# Substitutions in a minibinder against a Bacillota acyltransferase

The target was an acyltransferase from Bacillota, possibly a single domain of it.

Target sequence: MSAVGIILEDGVMIGPHVTLLTVNHDLKDLQIIKCKPVTIKKEAWIGANVTILPGVTVGEGAVVGSASVVTKDVAAHTVVAGNPAKVIKMIV

Starting binder sequence: GLAKLYIRKFNKMEKELKKSKRYNPKHARRAKRIVEENPDSELLFEIMEILIDFFASSKKEYRELKRVYRKIKREVRREERRERRKKKR

The predicted pose of the binder on its target:
């Protein structure tokens, strides 16, 4: 059971109404479910109403602003926001 | 300077956040360090919004915290405009 690959490391904080998408179907064979895990690394913060697309890694200590849509990996120690999410600042 | 302003405004917001039963001092301390080490008003605003999302325990408390946040945001932007005028030639 479960093709859902959600990996949450220690210290991750996730606000309410966050959607983590991990599953796509193979259009050639609908019986095949392709799992693209979402990994949220140590101490990352995810704001409320965030959507994270399949296969995305949110790096250690990263901050995802509320209401963002994360379509690509987020580097460690960066703050991203928006739809699509873009880097606001790298934090020290 | 603006760095001290951002810390003062974070502390003002934290005073209100401490009233919430979901307040977590570990997360508040990390947030304060981020603000101290990265003086930037957009970062300050994002951090305050995330803390409100984490700590608010009811719709009523969320609305009150957002009201305080909006007031603080206006204060910060007013001071930023004043600082920009001081730097004009």
């Amino acid at each position: 059971m479960s093709a859902v690959g959600i990996i949450l490391e220690d210290g991750v904080m996730i606000g309410p109404h966050v959607t983590l998408l991990t599953v796509n179907h193979d259009l050639k064979d609908l019986q095949i479910i392709k799992c693209k895990p979402v990994t949220i690394k140590k101490e990352a913060w995810i704001g409320a109403n965030v959507t994270i697309l399949p296969g995305v890694t949110v790096g250690e200590g990263a901050v995802v602003g509320s209401a963002s849509v994360v379509t690509k990996d987020v580097a460690a120690h960066t703050v991203v926001a928006g739809n699509p999410a873009k880097v606001i600042k790298m934090i020290v | 300077g603006l760095a001290k302003l951002y810390i003062r405004k974070f502390n003002k917001m934290e005073k209100e956040l401490k009233k919430s039963k979901r307040y977590n001092p570990k997360h508040a301390r990390r947030a304060k360090r981020i603000v101290e080490e990265n003086p930037d008003s957009e970062l300050l605003f994002e951090i305050m919004e995330i803390l409100i999302d984490f700590f608010a325990s009811s719709k009523k408390e969320y609305r009150e915290l957002k009201r305080v946040y909006r007031k603080i945001k206006r204060e910060v932007r007013r001071e930023e405009r004043r600082e920009r005028r001081k730097k004009k030639r």

All structures and binding effects described here came from computation rather than measurement.

## Candidate 1: E49Q

Glu49, on the binder's third helix, only grazed target Ser66. With E49Q, the binder was predicted to bind the target more avidly. Gln49 stayed just as peripheral, and binder Glu37 drew back from target Val92, so the contacts did not explain the gain. This candidate became the template, the design on which further substitutions were made.

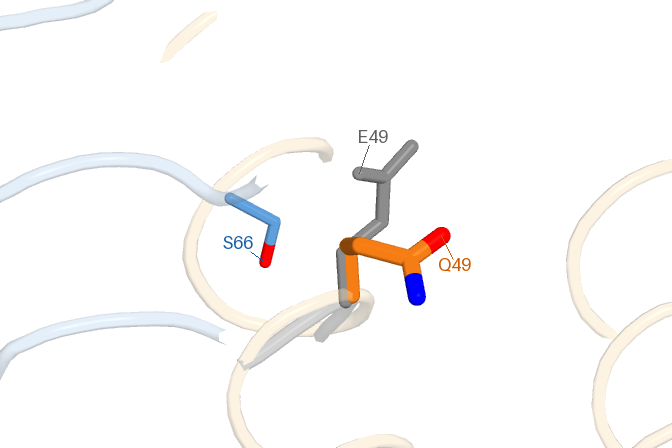
E49Q beside target Ser66, with the old side chain gray, the new one orange and target residues blue. Throughout, dashed lines are the polar contacts of just the one model drawn; only those that persist from model to model count as bonds in the text.

## Candidate 2: F54L

Phe54, further along helix 3, rested against target Met13, Gly15 and Trp45. F54L yielded a binder expected to grip far less firmly than the template. Leu54 reached only Met13, and binder Asp53 lost its hydrogen bond to the backbone of target Ala48. In these surroundings, leucine apparently could not cover the surface that the ring had.

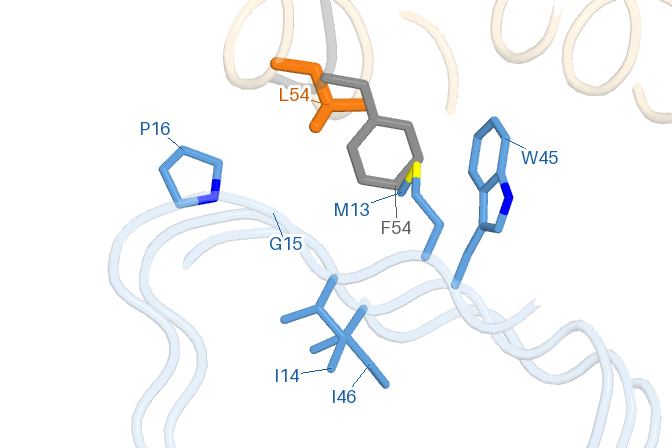
F54L with target Met13, Gly15 and Trp45.

## Candidate 3: E46T and F54L

This candidate paired F54L with a change at helix 3 residue Glu46, which lay against target Ile88. In this variant, predicted recognition of the target was poorer. Thr46 only skimmed target Gly65, Val79 and Ile88, and Leu54 again met only target Met13. The setback was milder than with F54L alone, suggesting that threonine offset some of it.

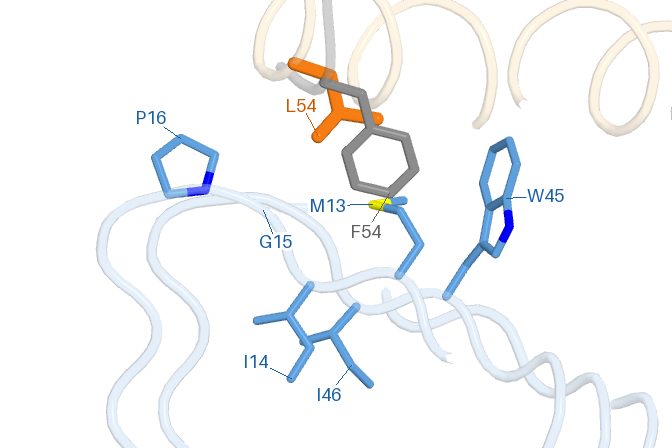
F54L among target residues including Met13, Ile14 and Trp45.

## Candidate 4: D53S and F54H

Binder Asp53, replaced here along with its aromatic neighbor, hydrogen-bonded to the target's Ser66 and Ala48 backbone. With both substitutions, the binder was expected to bind less avidly. Ser53 traded those bonds for contact with target Pro16, while His54 retained only target Met13. Either loss could have been responsible.

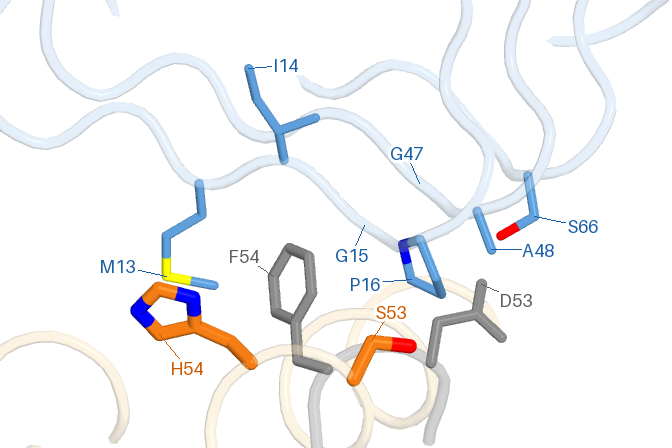
D53S and F54H with target Met13, Pro16, Ala48 and Ser66.

## Candidate 5: I50M

Ile50, on helix 3, sat loosely over target Trp45, Gly47 and Val63 through Ser66. I50M yielded a weaker modelled grip than the template's. Met50 settled against Trp45, Gly47 and Val63, but binder Arg30 lost its hold on target Trp45 and Gly61, and binder Ile34 left target Ile91. The longer side chain may have gained local contact at the expense of helix 2.

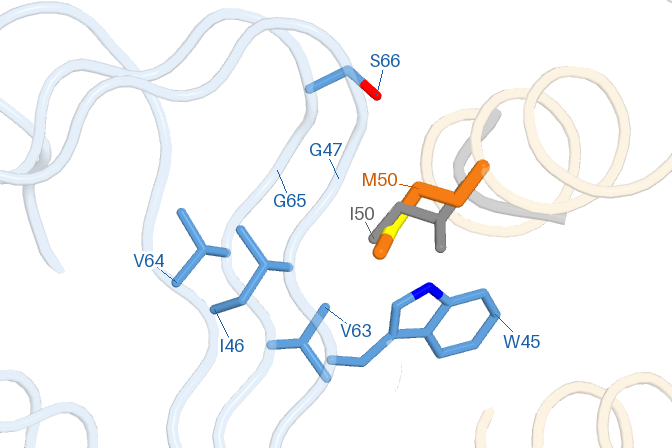
I50M with target Trp45, Gly47 and Val63.

## Candidate 6: R30L

Arg30, on binder helix 2, leaned on target Trp45 and hydrogen-bonded to the target backbone at Glu43 and Gly61. In the R30L variant, computed recognition was far poorer. No reliable bound arrangement emerged, so new contacts could not be read. A leucine side chain cannot donate hydrogen bonds, which offered a plausible cause.

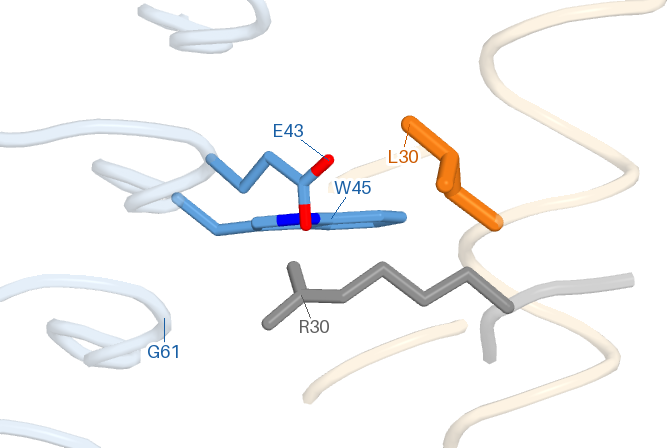
R30L with target Glu43, Trp45 and Gly61.

## Candidate 7: D53V

This time binder Asp53, the partner of target Ala48 and Ser66, changed alone. With D53V, the binder was predicted to bind less avidly. Val53 touched target Pro16 and Ala48 but made neither hydrogen bond. As with serine, contact with this proline seemed a poor exchange for the carboxylate's polar interactions.

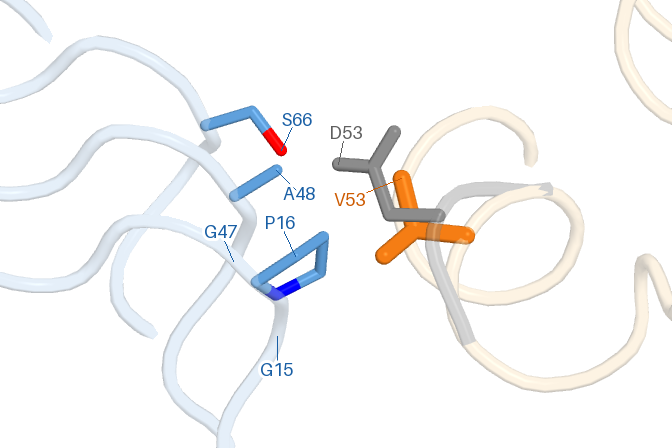
D53V with target Pro16, Ala48 and Ser66.

## Candidate 8: H27W

His27, on helix 2, nestled against target Met13 and Trp45. H27W yielded a binder computed to hold the target less firmly than the template. Trp27 kept only Met13, and binder Asp53 lost its bond to target Ala48. The larger ring may have fitted poorly in a site suited to a compact, polar one.

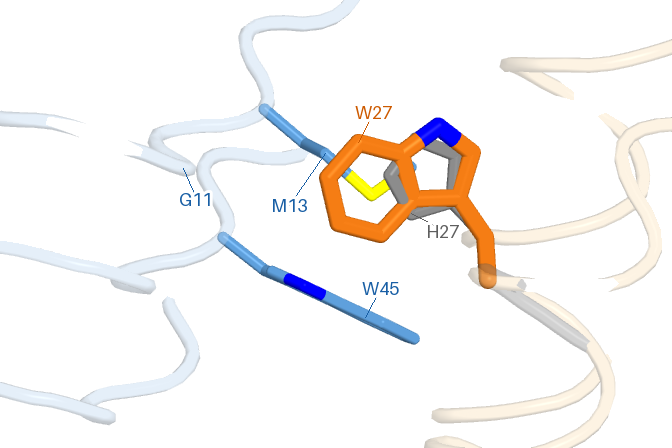
H27W with target Gly11, Met13 and Trp45.

## Candidate 9: I50V and F54L

These binder positions lay one helical turn apart, Ile50 loosely over the target surface around Gly47, and Phe54 against target Met13, Gly15 and Trp45. In the double variant, predicted recognition was far better, and it became the template.

Val50 fitted against target Trp45, Gly47 and Val63, while Leu54 reached target Met13, Ile14 and Trp45. Binder Ile47 also met Val63, although binder Arg30 gave up its bond to target Glu43. Shortening residue 50 probably let the helix sit closer to this glycine-rich surface, bringing leucine within reach. Valine thus reversed the effect of F54L, but it was never tried alone, so the gain belonged to the pair.

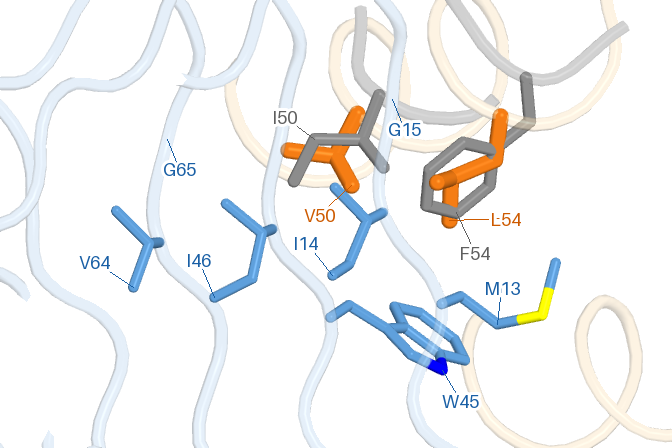
I50V and F54L with target Met13, Ile14, Trp45 and Gly65.

## Candidate 10: A31W and L43E

Ala31 on helix 2 abutted target Trp45, and Leu43 on helix 3 covered target Val79, Lys89 and Ile91. With A31W and L43E, the binder was expected to bind far less avidly. The complex could not be modelled with confidence. Crowding at Trp45 and placing a charge on a largely nonpolar patch were both plausible causes, and they could not be separated.

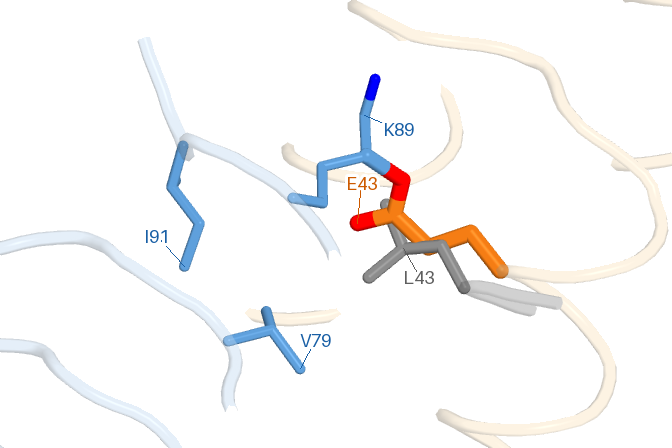
L43E with target Val79, Lys89 and Ile91.

## Candidate 11: E46T

Binder Glu46, still lying against target Ile88, was now replaced alone. E46T yielded a firmer predicted grip than the template's and was carried forward. Thr46 touched the same residue, so the contacts offered no clear explanation. A small, uncharged side chain may simply have been easier to accommodate beside isoleucine.

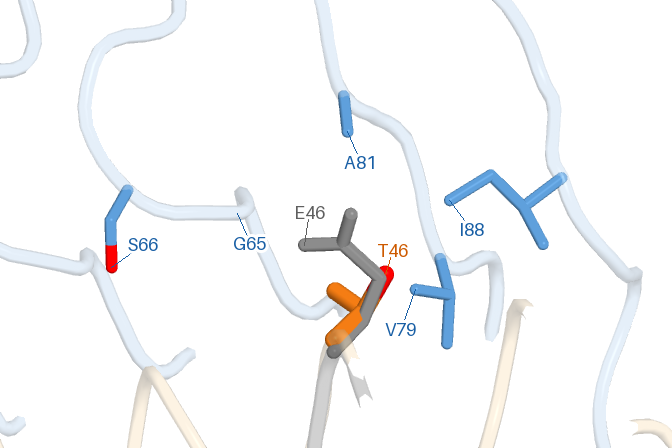
E46T with target Gly65, Val79 and Ile88.

## Candidate 12: I34L

Ile34, on helix 2, contacted target Ile91. In the I34L variant, modelled recognition was poorer. Leu34 kept that contact, but among other shifts, binder Leu43 and Val50 parted from target Lys89 and Gly65, respectively. Moving the side chain's branch point perhaps disturbed the wider fit.

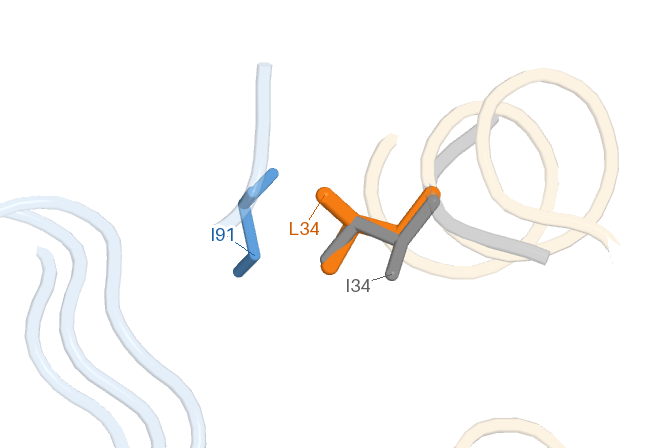
I34L beside target Ile91.

## Candidate 13: E37K

Glu37, at the end of helix 2, only brushed target Val92. With E37K, the binder was predicted to bind about as before, and the template was kept. Lys37 was equally marginal, which probably explained why reversing the charge mattered so little.

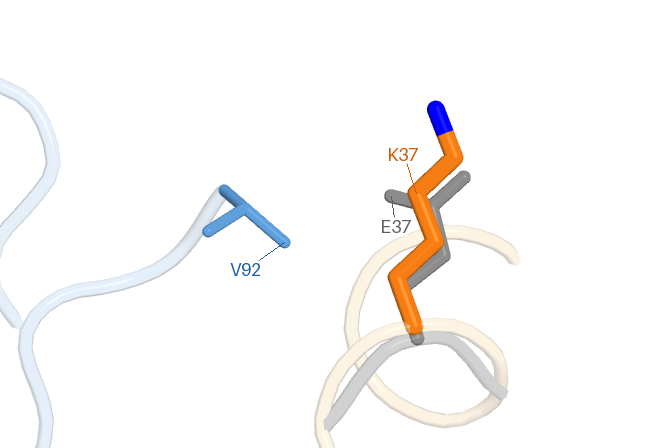
E37K beside target Val92.

## Candidate 14: R30K

Binder Arg30 now lay against target Trp45 and Gly61, hydrogen-bonding to the latter's backbone. R30K yielded a binder expected to grip less firmly than the template. Lys30 kept Trp45 but bonded to the backbone of target Glu43 instead. Positive charge alone seemed insufficient, and arginine's reach and flat guanidinium group likely mattered too.

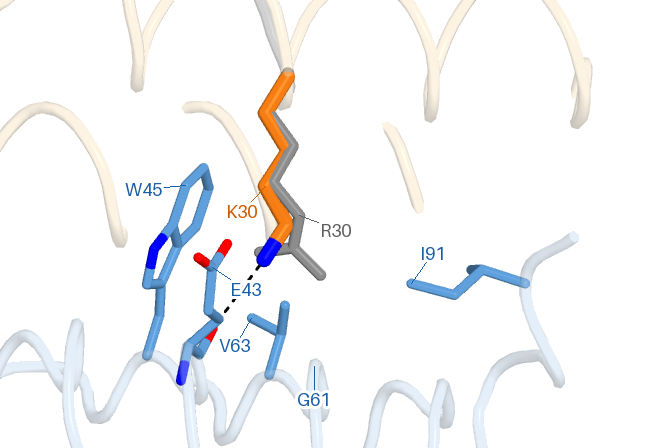
R30K with target Glu43, Trp45 and Gly61.

## Candidate 15: L54R

Binder Leu54 occupied the patch formed by target Met13, Ile14 and Trp45. In the L54R variant, computed recognition declined. Arg54 retained only Met13, binder Val50 left Trp45, and binder Asp53 lost its bond to target Ala48. A long, charged side chain presumably suited this hydrophobic patch poorly.

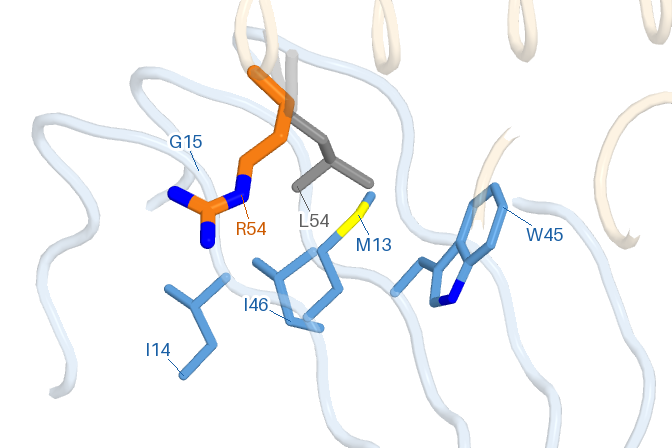
L54R with target Met13, Ile14 and Trp45.

## Candidate 16: H27F

Binder His27 still adjoined target Met13 and Trp45. With H27F, the binder was predicted to bind less avidly. Phe27 kept both partners, leaving the loss unexplained by contacts. Since tryptophan had also fallen short, histidine's smaller size or its polarity may have been important.

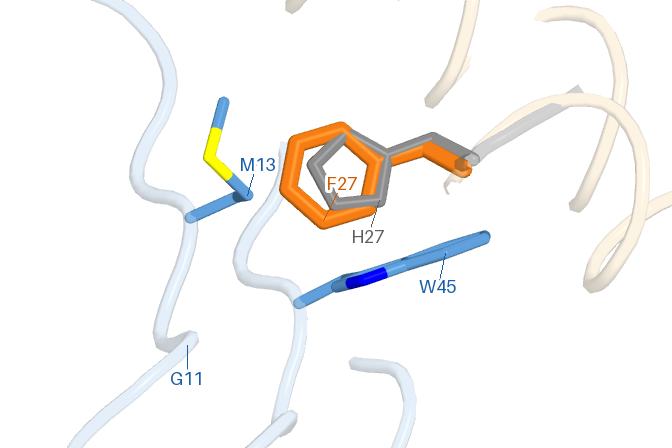
H27F with target Gly11, Met13 and Trp45.

## Candidate 17: R30V

This substitution returned to binder Arg30, which bridged target Trp45 and Gly61. R30V yielded a far weaker modelled grip than the template's. Val30 touched only Trp45, while binder Val50 and Leu54 lost target Gly65 and Trp45, respectively. Both nonpolar replacements had cost more than lysine, suggesting that this position needed a long hydrogen-bond donor.

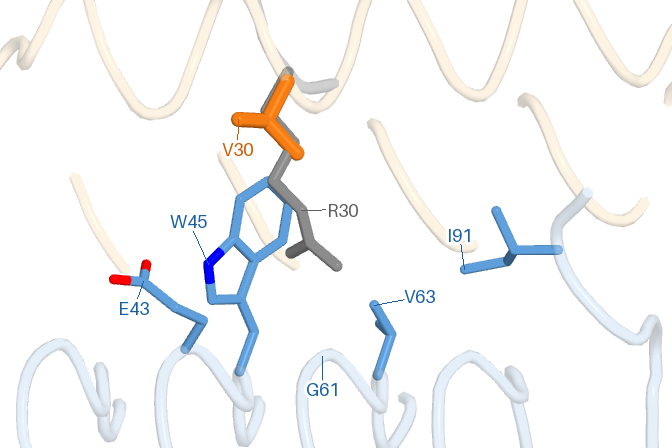
R30V with target Glu43, Trp45 and Gly61.

## Candidate 18: Q49M

Binder Gln49 made only glancing contact with target Ser66. In the Q49M variant, predicted recognition was essentially intact, and the template kept glutamine. Met49 was no more engaged, consistent with an edge position that accepted either uncharged side chain.

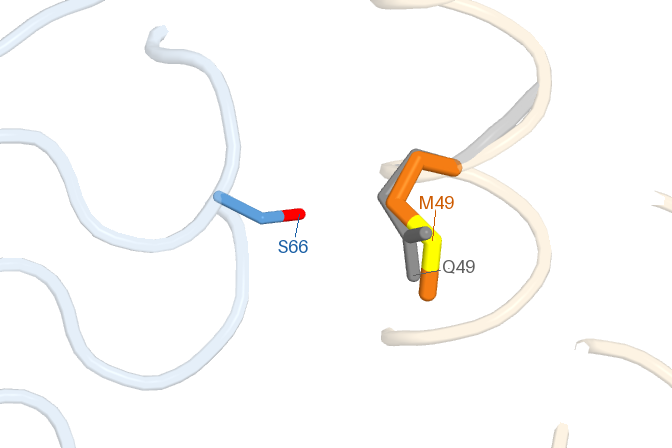
Q49M beside target Ser66.

## The final design

The best design was candidate 11, carrying E46T, E49Q, I50V and F54L. It was predicted to bind far better than the starting binder, and its interface was modelled with confidence.

Final binder sequence: GLAKLYIRKFNKMEKELKKSKRYNPKHARRAKRIVEENPDSELLFTIMQVLIDLFASSKKEYRELKRVYRKIKREVRREERRERRKKKR

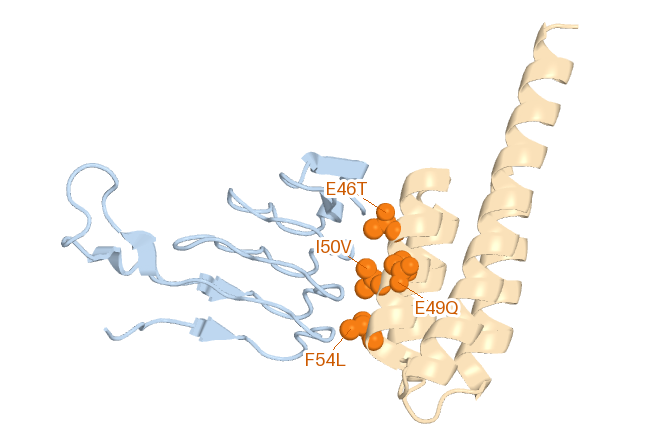
The final complex, with the target pale blue, the binder pale orange and side chains that differ from the start as orange spheres.

## What this target wanted from a binder

The predictions favored two helices gathered around target Trp45, which touched binder His27, Arg30, Ala31, Val50, Leu51 and Leu54. On helix 2, they preferred histidine to larger rings at 27, arginine at 30 to bond with the target backbone, and isoleucine to leucine at 34.

On helix 3, they favored compact, hydrophobic Val50 and Leu54 as a pair, with Asp53 supplying hydrogen bonds to target Ala48 and Ser66. Nonpolar Leu43 and Ile47 covered target Val79 and Val63. Uncharged residues did better than glutamate at binder positions 46 and 49, while position 37 tolerated either charge.

The predictions argued against removing the hydrogen-bonding groups at 30 or 53, lengthening residue 50, putting arginine at 54, or using Leu54 while Ile50 remained. They also strongly disfavored combining bulk at 31 with negative charge at 43.